# Side-chain swaps in a minibinder against a Weissella ArpU regulator

The surface this binder covers is a largely helical patch on an ArpU family transcriptional regulator from Weissella. Leucines, an alanine and a methionine give the patch a greasy character, and acidic, basic and polar side chains lie among and around them.

Target sequence: MVLLDTDKRVLNRRATIANVREFFEKEWPTIRAQARVSWAGTKSPVISGMPRASMVGNANDDKFSAHAQATKWVDGVIQACQGMTQLHRHFLELRYFKDMEWLDIEALTDYSTRRGEQIINEAFVMFAYGFIDTYDFRVWR

Starting binder, 64 residues: HLGLTPEEGIRLIVELVSTPFADRAQGRTDKDAEILRAIRAVMHSLEPADRNEAIDRVTAAPRN

Modelled complex:
Amino acid sequence: MVLLDTDKRVLNRRATIANVREFFEKEWPTIRAQARVSWAGTKSPVISGMPRASMVGNANDDKFSAHAQATKWVDGVIQACQGMTQLHRHFLELRYFKDMEWLDIEALTDYSTRRGEQIINEAFVMFAYGFIDTYDFRVWR
Amino acid sequence: HLGLTPEEGIRLIVELVSTPFADRAQGRTDKDAEILRAIRAVMHSLEPADRNEAIDRVTAAPRN
């Protein structure tokens, strides 16, 4: 059977969820800001105060490299979220993209905060699998 | 009943969800409770597919 190799690996669910949670709590806000700043800066500054030779060199390369990297991660996040079920995508987006408070999410979804947190943990596992082309958050026992 | 079309109900959800954010950073008010009750009432009046569309529209709206 095509899936026989995966039968030998057991996902460490708790550690995988912890990795994805840390990413959304600690890294995702910065990555979104870097991608958004890069989009706002598509009209690159004309005046930098740097010598022309240095301006052609490292500073511009570093800026475009950081923008490209942030954009790649944002595209990966969007793609992974589109690959999960609608229910899981909705909770992940409401909580970590819209930064909605749980009381508002409860009113909107008619699910309790406790159930919503369980759905997000399930979404984090789905995210880890859908994000592997960008980064592999999965931890194996 | 309010006689809202599904599209009018969905637009109202997006508006209601957006309105109180700044005020809620300072704590809950009686207006917040009324807004939450309105969200629940409008969502319960929608068919399940329209509820999902409302949430899709809330999440798709630019945060920036």

Every structure and binding effect here is computed rather than measured. Each variant makes one swap in the incumbent, the best design so far, which at first is the starting binder. Swaps always name binder residues.

## V58->S

The predicted interface with V58->S is far worse than the incumbent's. V58, in helix 3, makes a backbone hydrogen bond to target K98. Serine could keep that bond, yet the variant has no reliable placement on the target, so the loss of valine's nonpolar bulk may be to blame.

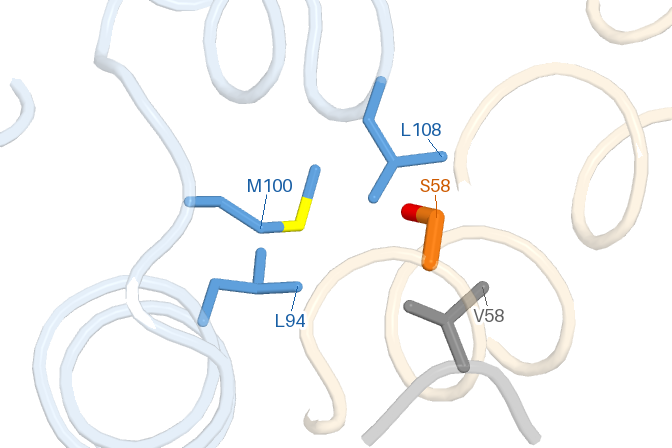
V58->S on the incumbent's pose, with the old side chain gray, the new one orange and target L94, M100 and L108 blue. Each close-up shows one of several predicted models, with close polar atoms joined by dashes; the description keeps to bonds found in a majority of the models.

## R63->M

The R63->M variant shows sharply reduced predicted binding. R63, in the binder's tail, forms a salt bridge with target D99 but also sits near the like charge of target R32. Methionine removes both attraction and repulsion, and the complex becomes uncertain, suggesting that the attraction counts for more.

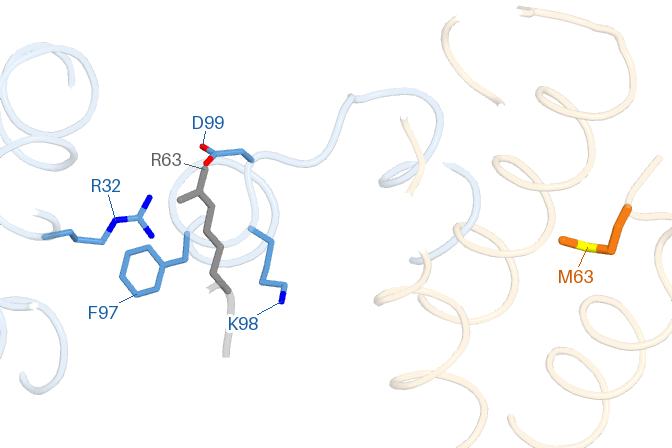
R63->M on the incumbent's pose, near target R32, K98 and D99.

## N52->Y

With N52->Y, modelled binding appears greatly diminished. N52, in helix 3, hydrogen-bonds to target Q86 and rests against both Q86 and H90. No convincing complex emerges with tyrosine, whose ring may be too large for this spot.

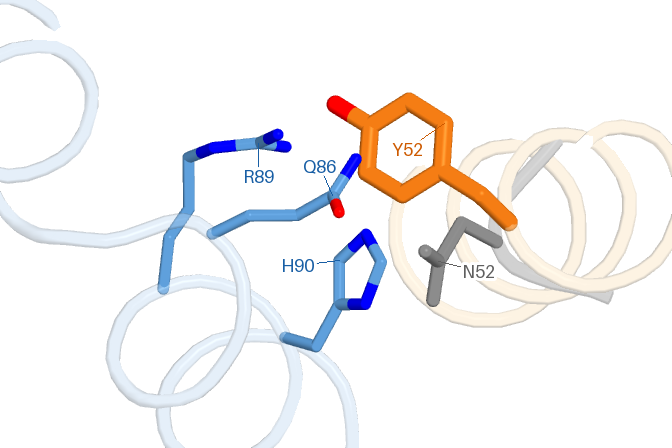
N52->Y on the incumbent's pose, near target Q86, R89 and H90.

## D56->E

The predicted consequence of D56->E for complex formation is a large loss. D56, in helix 3, makes a salt bridge with target R89 and a hydrogen bond to H90. Glutamate has the same charge but holds no lasting contact. The binder shifts, and its R28, N52 and I55 lose their packing against target L103, Q86 and L94, respectively. One extra carbon seems enough to spoil the geometry.

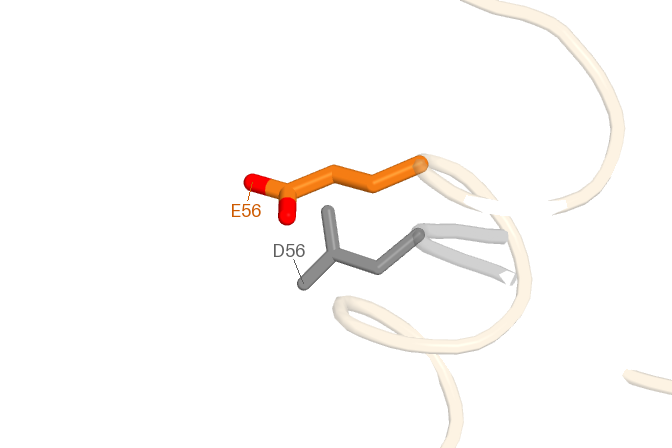
D56->E, with the old binder laid onto the new pose and no target residue close enough to draw.

## R28->D

R28->D gives a computed interface far worse than the incumbent's. From a binder loop, R28 pairs with target E101 and D104 and leans on L103. Aspartate would face those two acids with a negative charge of its own, a plausible reason why the variant finds no clear position.

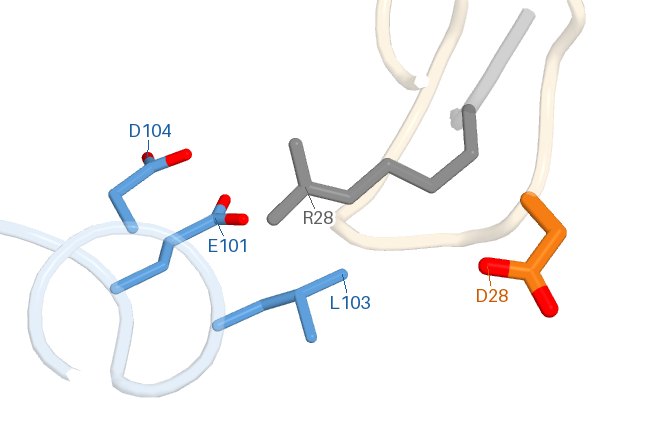
R28->D on the incumbent's pose, near target E101, L103 and D104.

## R28->K

The R28->K variant shows much weaker predicted binding. Lysine keeps the positive charge, but its complex is too uncertain to read. Bridging target E101 and D104 together may take arginine's longer reach and its broad head of hydrogen-bond donors.

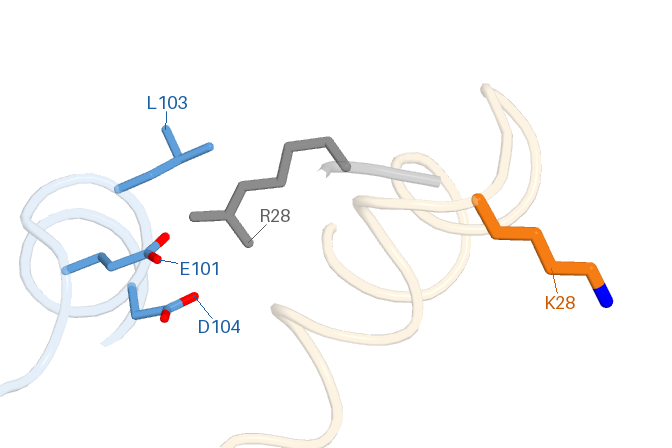
R28->K on the incumbent's pose, beside target E101, L103 and D104.

## R40->M

In the presence of R40->M, modelled binding falls steeply. R40, in helix 2, lies against target A107 and forms a salt bridge with D110. Methionine can mimic arginine's greasy stem but not its charged tip, which may be why the binder fails to settle.

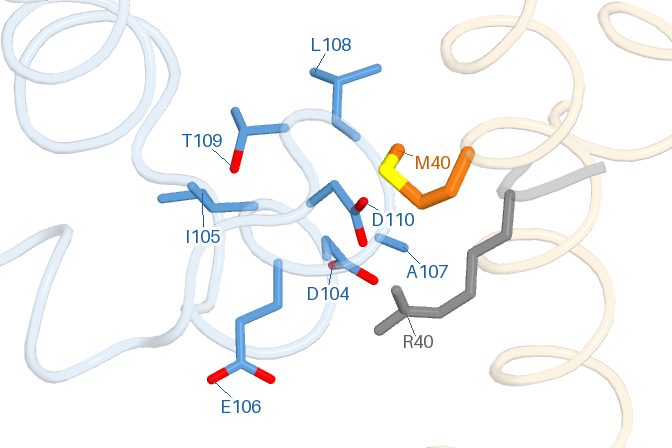
R40->M on the incumbent's pose, along target residues D104 to D110.

## L36->E

For complex formation, L36->E means a large predicted loss. L36, in helix 2, nestles against target L103, D104 and A107. With glutamate, the binder adopts a different pose, in which the new side chain pairs with target R36 and touches W39. The original site, partly greasy and partly acidic, probably cannot accommodate a negative charge.

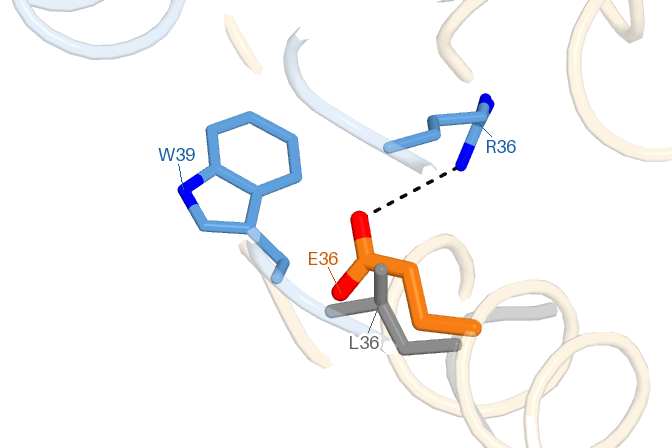
L36->E, with the old binder laid onto the new pose, near target R36 and W39.

## T59->W

The interface with T59->W is expected to be far worse than the incumbent's. T59, in helix 3, hydrogen-bonds to target E93 and sits against E93 and L94. Tryptophan leaves the docking unresolved, perhaps because its double ring cannot fit where threonine does.

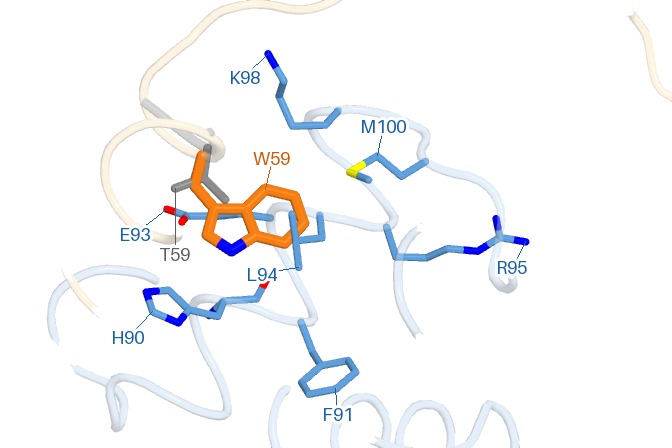
T59->W on the incumbent's pose, near target H90, E93, L94 and K98.

## N52->Q

The N52->Q variant shows greatly reduced predicted binding. Glutamine retains the amide that asparagine offers target Q86, but carries it one carbon farther out, and no dependable pose results. Together with tyrosine, this suggests there is little room beside target Q86 and H90.

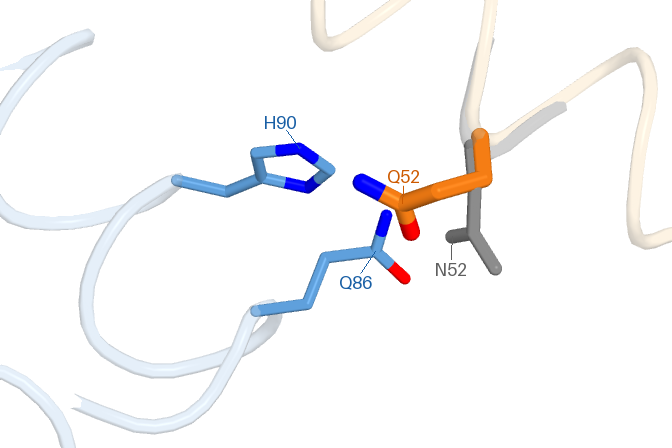
N52->Q on the incumbent's pose, beside target Q86 and H90.

## A61->P

With A61->P, computed binding appears much diminished. A61, in the tail, makes a backbone hydrogen bond to target K98. Proline restricts the backbone and lacks an amide hydrogen. Either feature could disrupt that bond, though the complex is too poorly defined to tell.

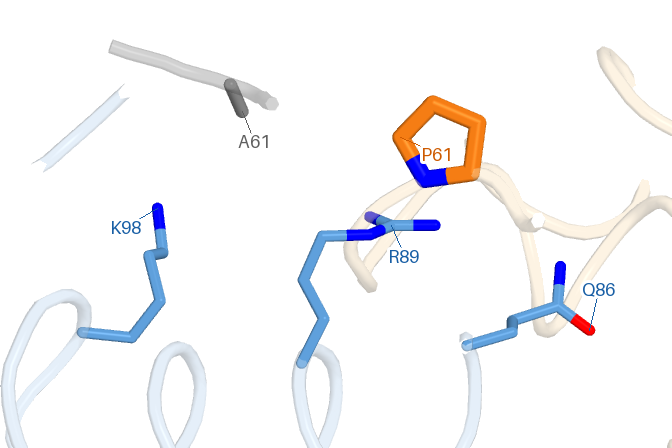
A61->P on the incumbent's pose, with target Q86, R89 and K98.

## R28->M

The predicted effect of R28->M on complex formation is a heavy loss, with no trustworthy pose. Methionine could still touch target L103, but cannot form salt bridges with E101 and D104. With aspartate and lysine also faring badly, this incumbent seems to need both arginine's charge and its shape.

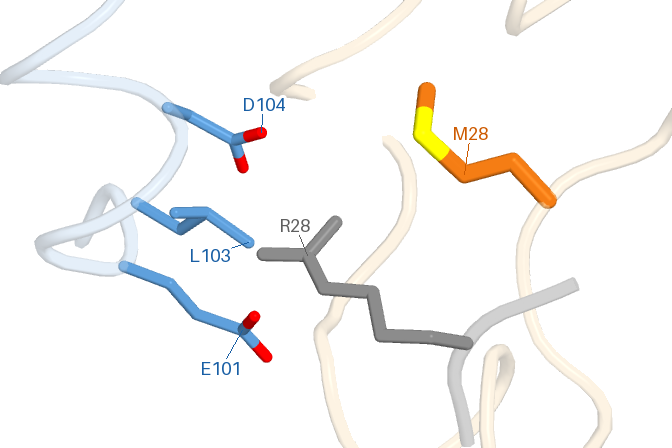
R28->M on the incumbent's pose, facing target E101, L103 and D104.

## N52->T

The predicted interface with N52->T is about equal to the incumbent's. Threonine only grazes target Q86 and H90, giving up asparagine's hydrogen bond. Binder D56 gains a hydrogen bond to Q86, which may compensate, while binder I55 loses contact with target L94. Compact size seems to matter more here than the amide itself. The incumbent keeps N52.

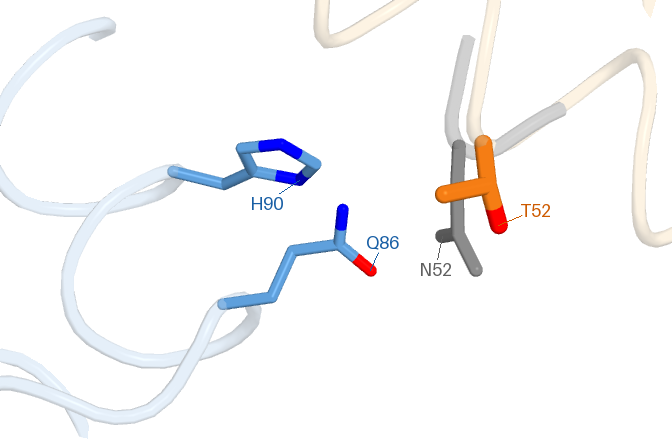
N52->T beside target Q86 and H90.

## L36->M

The L36->M variant shows essentially unchanged predicted binding. Methionine keeps leucine's contacts with target L103 and A107, though not with D104. Set against glutamate, this points to a position that wants a nonpolar side chain but allows some freedom of shape. The swap is not carried forward.

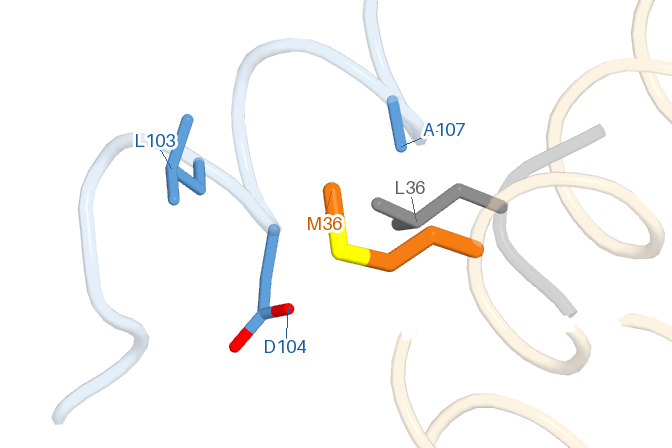
L36->M beside target L103, D104 and A107.

## P62->E

In the presence of P62->E, modelled binding drops sharply, and the binder's placement becomes doubtful. P62, in the tail, only brushes target K98, so contacts do not explain the result. Proline's stiffness may help hold its neighbours in position.

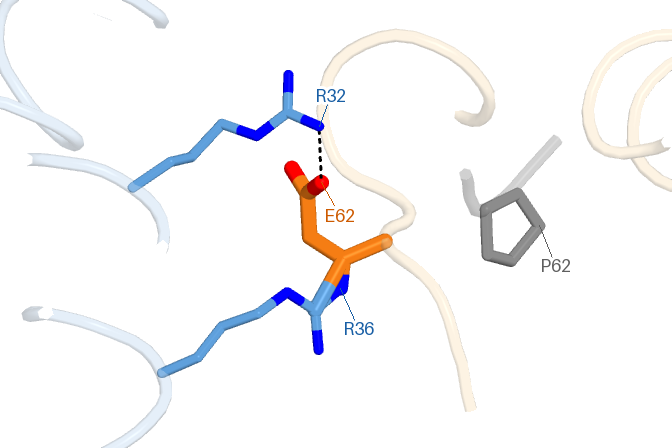
P62->E with target R32 and R36.

## I55->P

I55->P brings a large predicted loss in complex formation. I55, in helix 3, fits against target H90, L94 and L108. Proline offers less nonpolar reach and tends to break helices, and either could account for the lack of a well-defined complex.

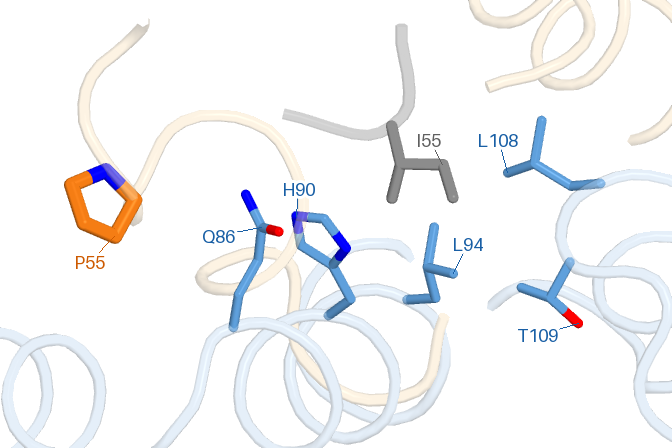
I55->P on the incumbent's pose, near target H90, L94 and L108.

## R40->A

The computed interface for R40->A is far worse than the incumbent's, and the pose is uncertain. Alanine offers less surface to target A107 and no charge to D110. Since the longer methionine fares badly too, the missing charge is the likelier common cause.

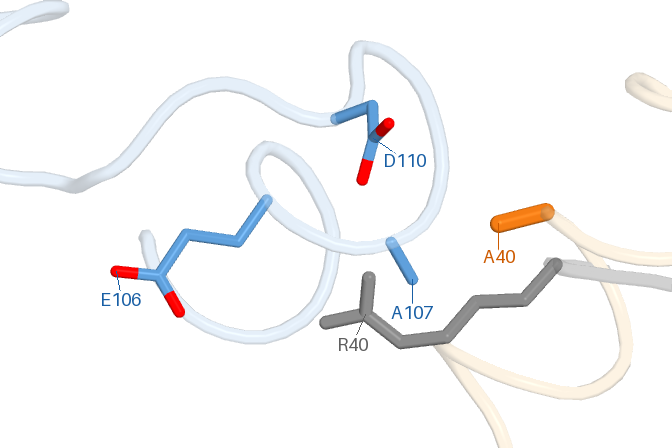
R40->A on the incumbent's pose, near target E106, A107 and D110.

## T59->I

The T59->I variant shows improved predicted binding and becomes the incumbent. Isoleucine gives up threonine's hydrogen bond to target E93, but stays against E93 and L94 and also reaches H90. Binder V58 gains contact with target L108, while binder V17 loses its contact with target M100 and binder R24 its salt bridge with target D104.

Isoleucine branches as threonine does, with an ethyl group in place of the hydroxyl. That modest addition of nonpolar bulk probably fills a space that tryptophan would overfill.

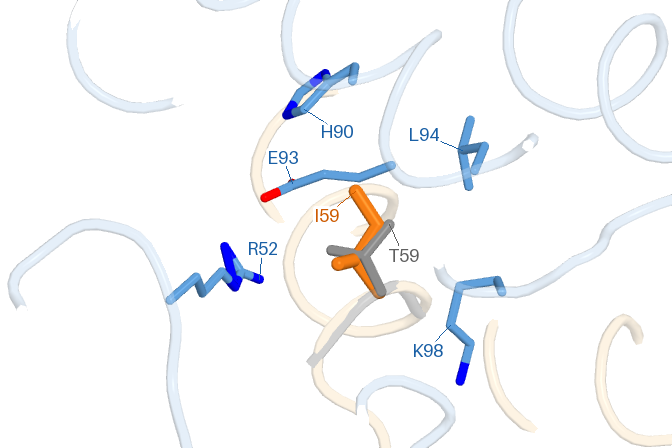
T59->I, with the old binder laid onto the new pose, near target H90, E93 and L94.

## P20->L

With P20->L added to T59->I, modelled binding appears enhanced, and this variant becomes the incumbent. P20, in helix 1, has no consistent contact with the target, whereas leucine rests against target D104. Binder R24 regains its salt bridge with D104, binder D56 presses against target H90, and binder R63 hydrogen-bonds to the backbone of target K98. In exchange, binder F21 and R28 lose their packing against target D104 and L103, respectively.

The gain may come from leucine's own contact, from a more regular helix without proline, or from both.

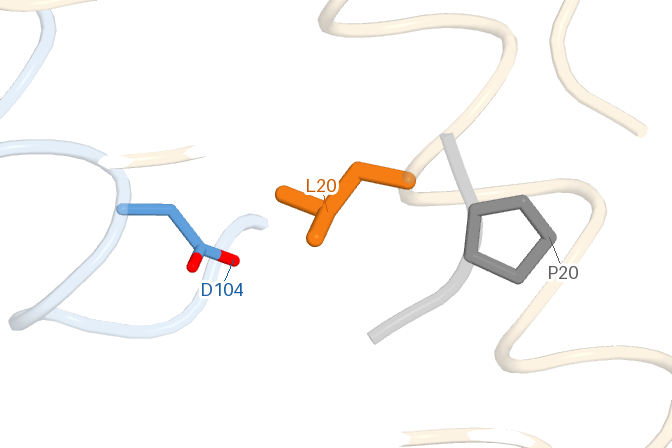
P20->L beside target D104.

## The design with T59->I and P20->L

The best design overall carries T59->I and P20->L. Its predicted binding is far better than the starting binder's, and its interface is modelled with confidence.

Final binder: HLGLTPEEGIRLIVELVSTLFADRAQGRTDKDAEILRAIRAVMHSLEPADRNEAIDRVIAAPRN

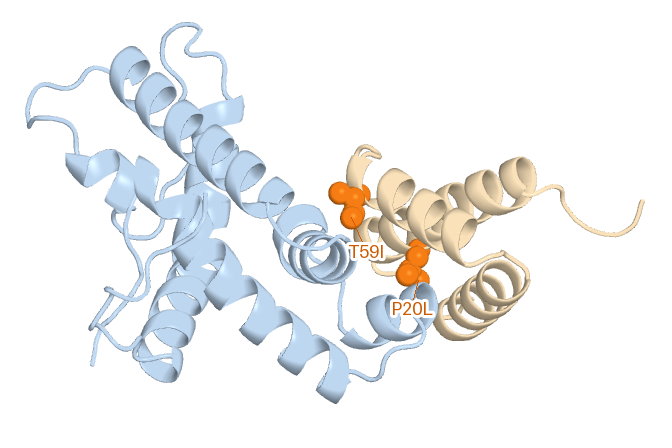
The whole final complex, with the target pale blue, the binder pale orange and the side chains from P20->L and T59->I as orange spheres.

## What this target wants

The predictions favor medium-sized nonpolar side chains over the target's greasy patch. Binder I55, V58 and I59 together cover target H90, L94 and L108, while binder L36, I39 and M43 cover target L103, A107 and L108. Methionine serves about as well at binder position 36, and leucine is preferred to proline at 20.

Around that core, they favor polar groups of the right charge and length: aspartate at 56 for target R89 and H90, a compact asparagine or threonine at 52, and arginines facing the target's acids. In the final design, binder R24 pairs with target D104 and binder R40 with target E106, while binder H44 hydrogen-bonds to target D110. Binder V58, A61 and R63 hold target K98 through hydrogen bonds involving backbone atoms. Binder R28 tolerates none of the swaps tried in the starting design, although it is not among the final contacts.

The predictions disfavor large rings at binder positions 52 and 59, extra length at 52 and 56, serine at 58, acids at 28, 36 and 62, proline at 55 and 61, and removal of the positive charge at 28, 40 or 63. Even a swap that preserves the chemical group can be costly if it changes the reach.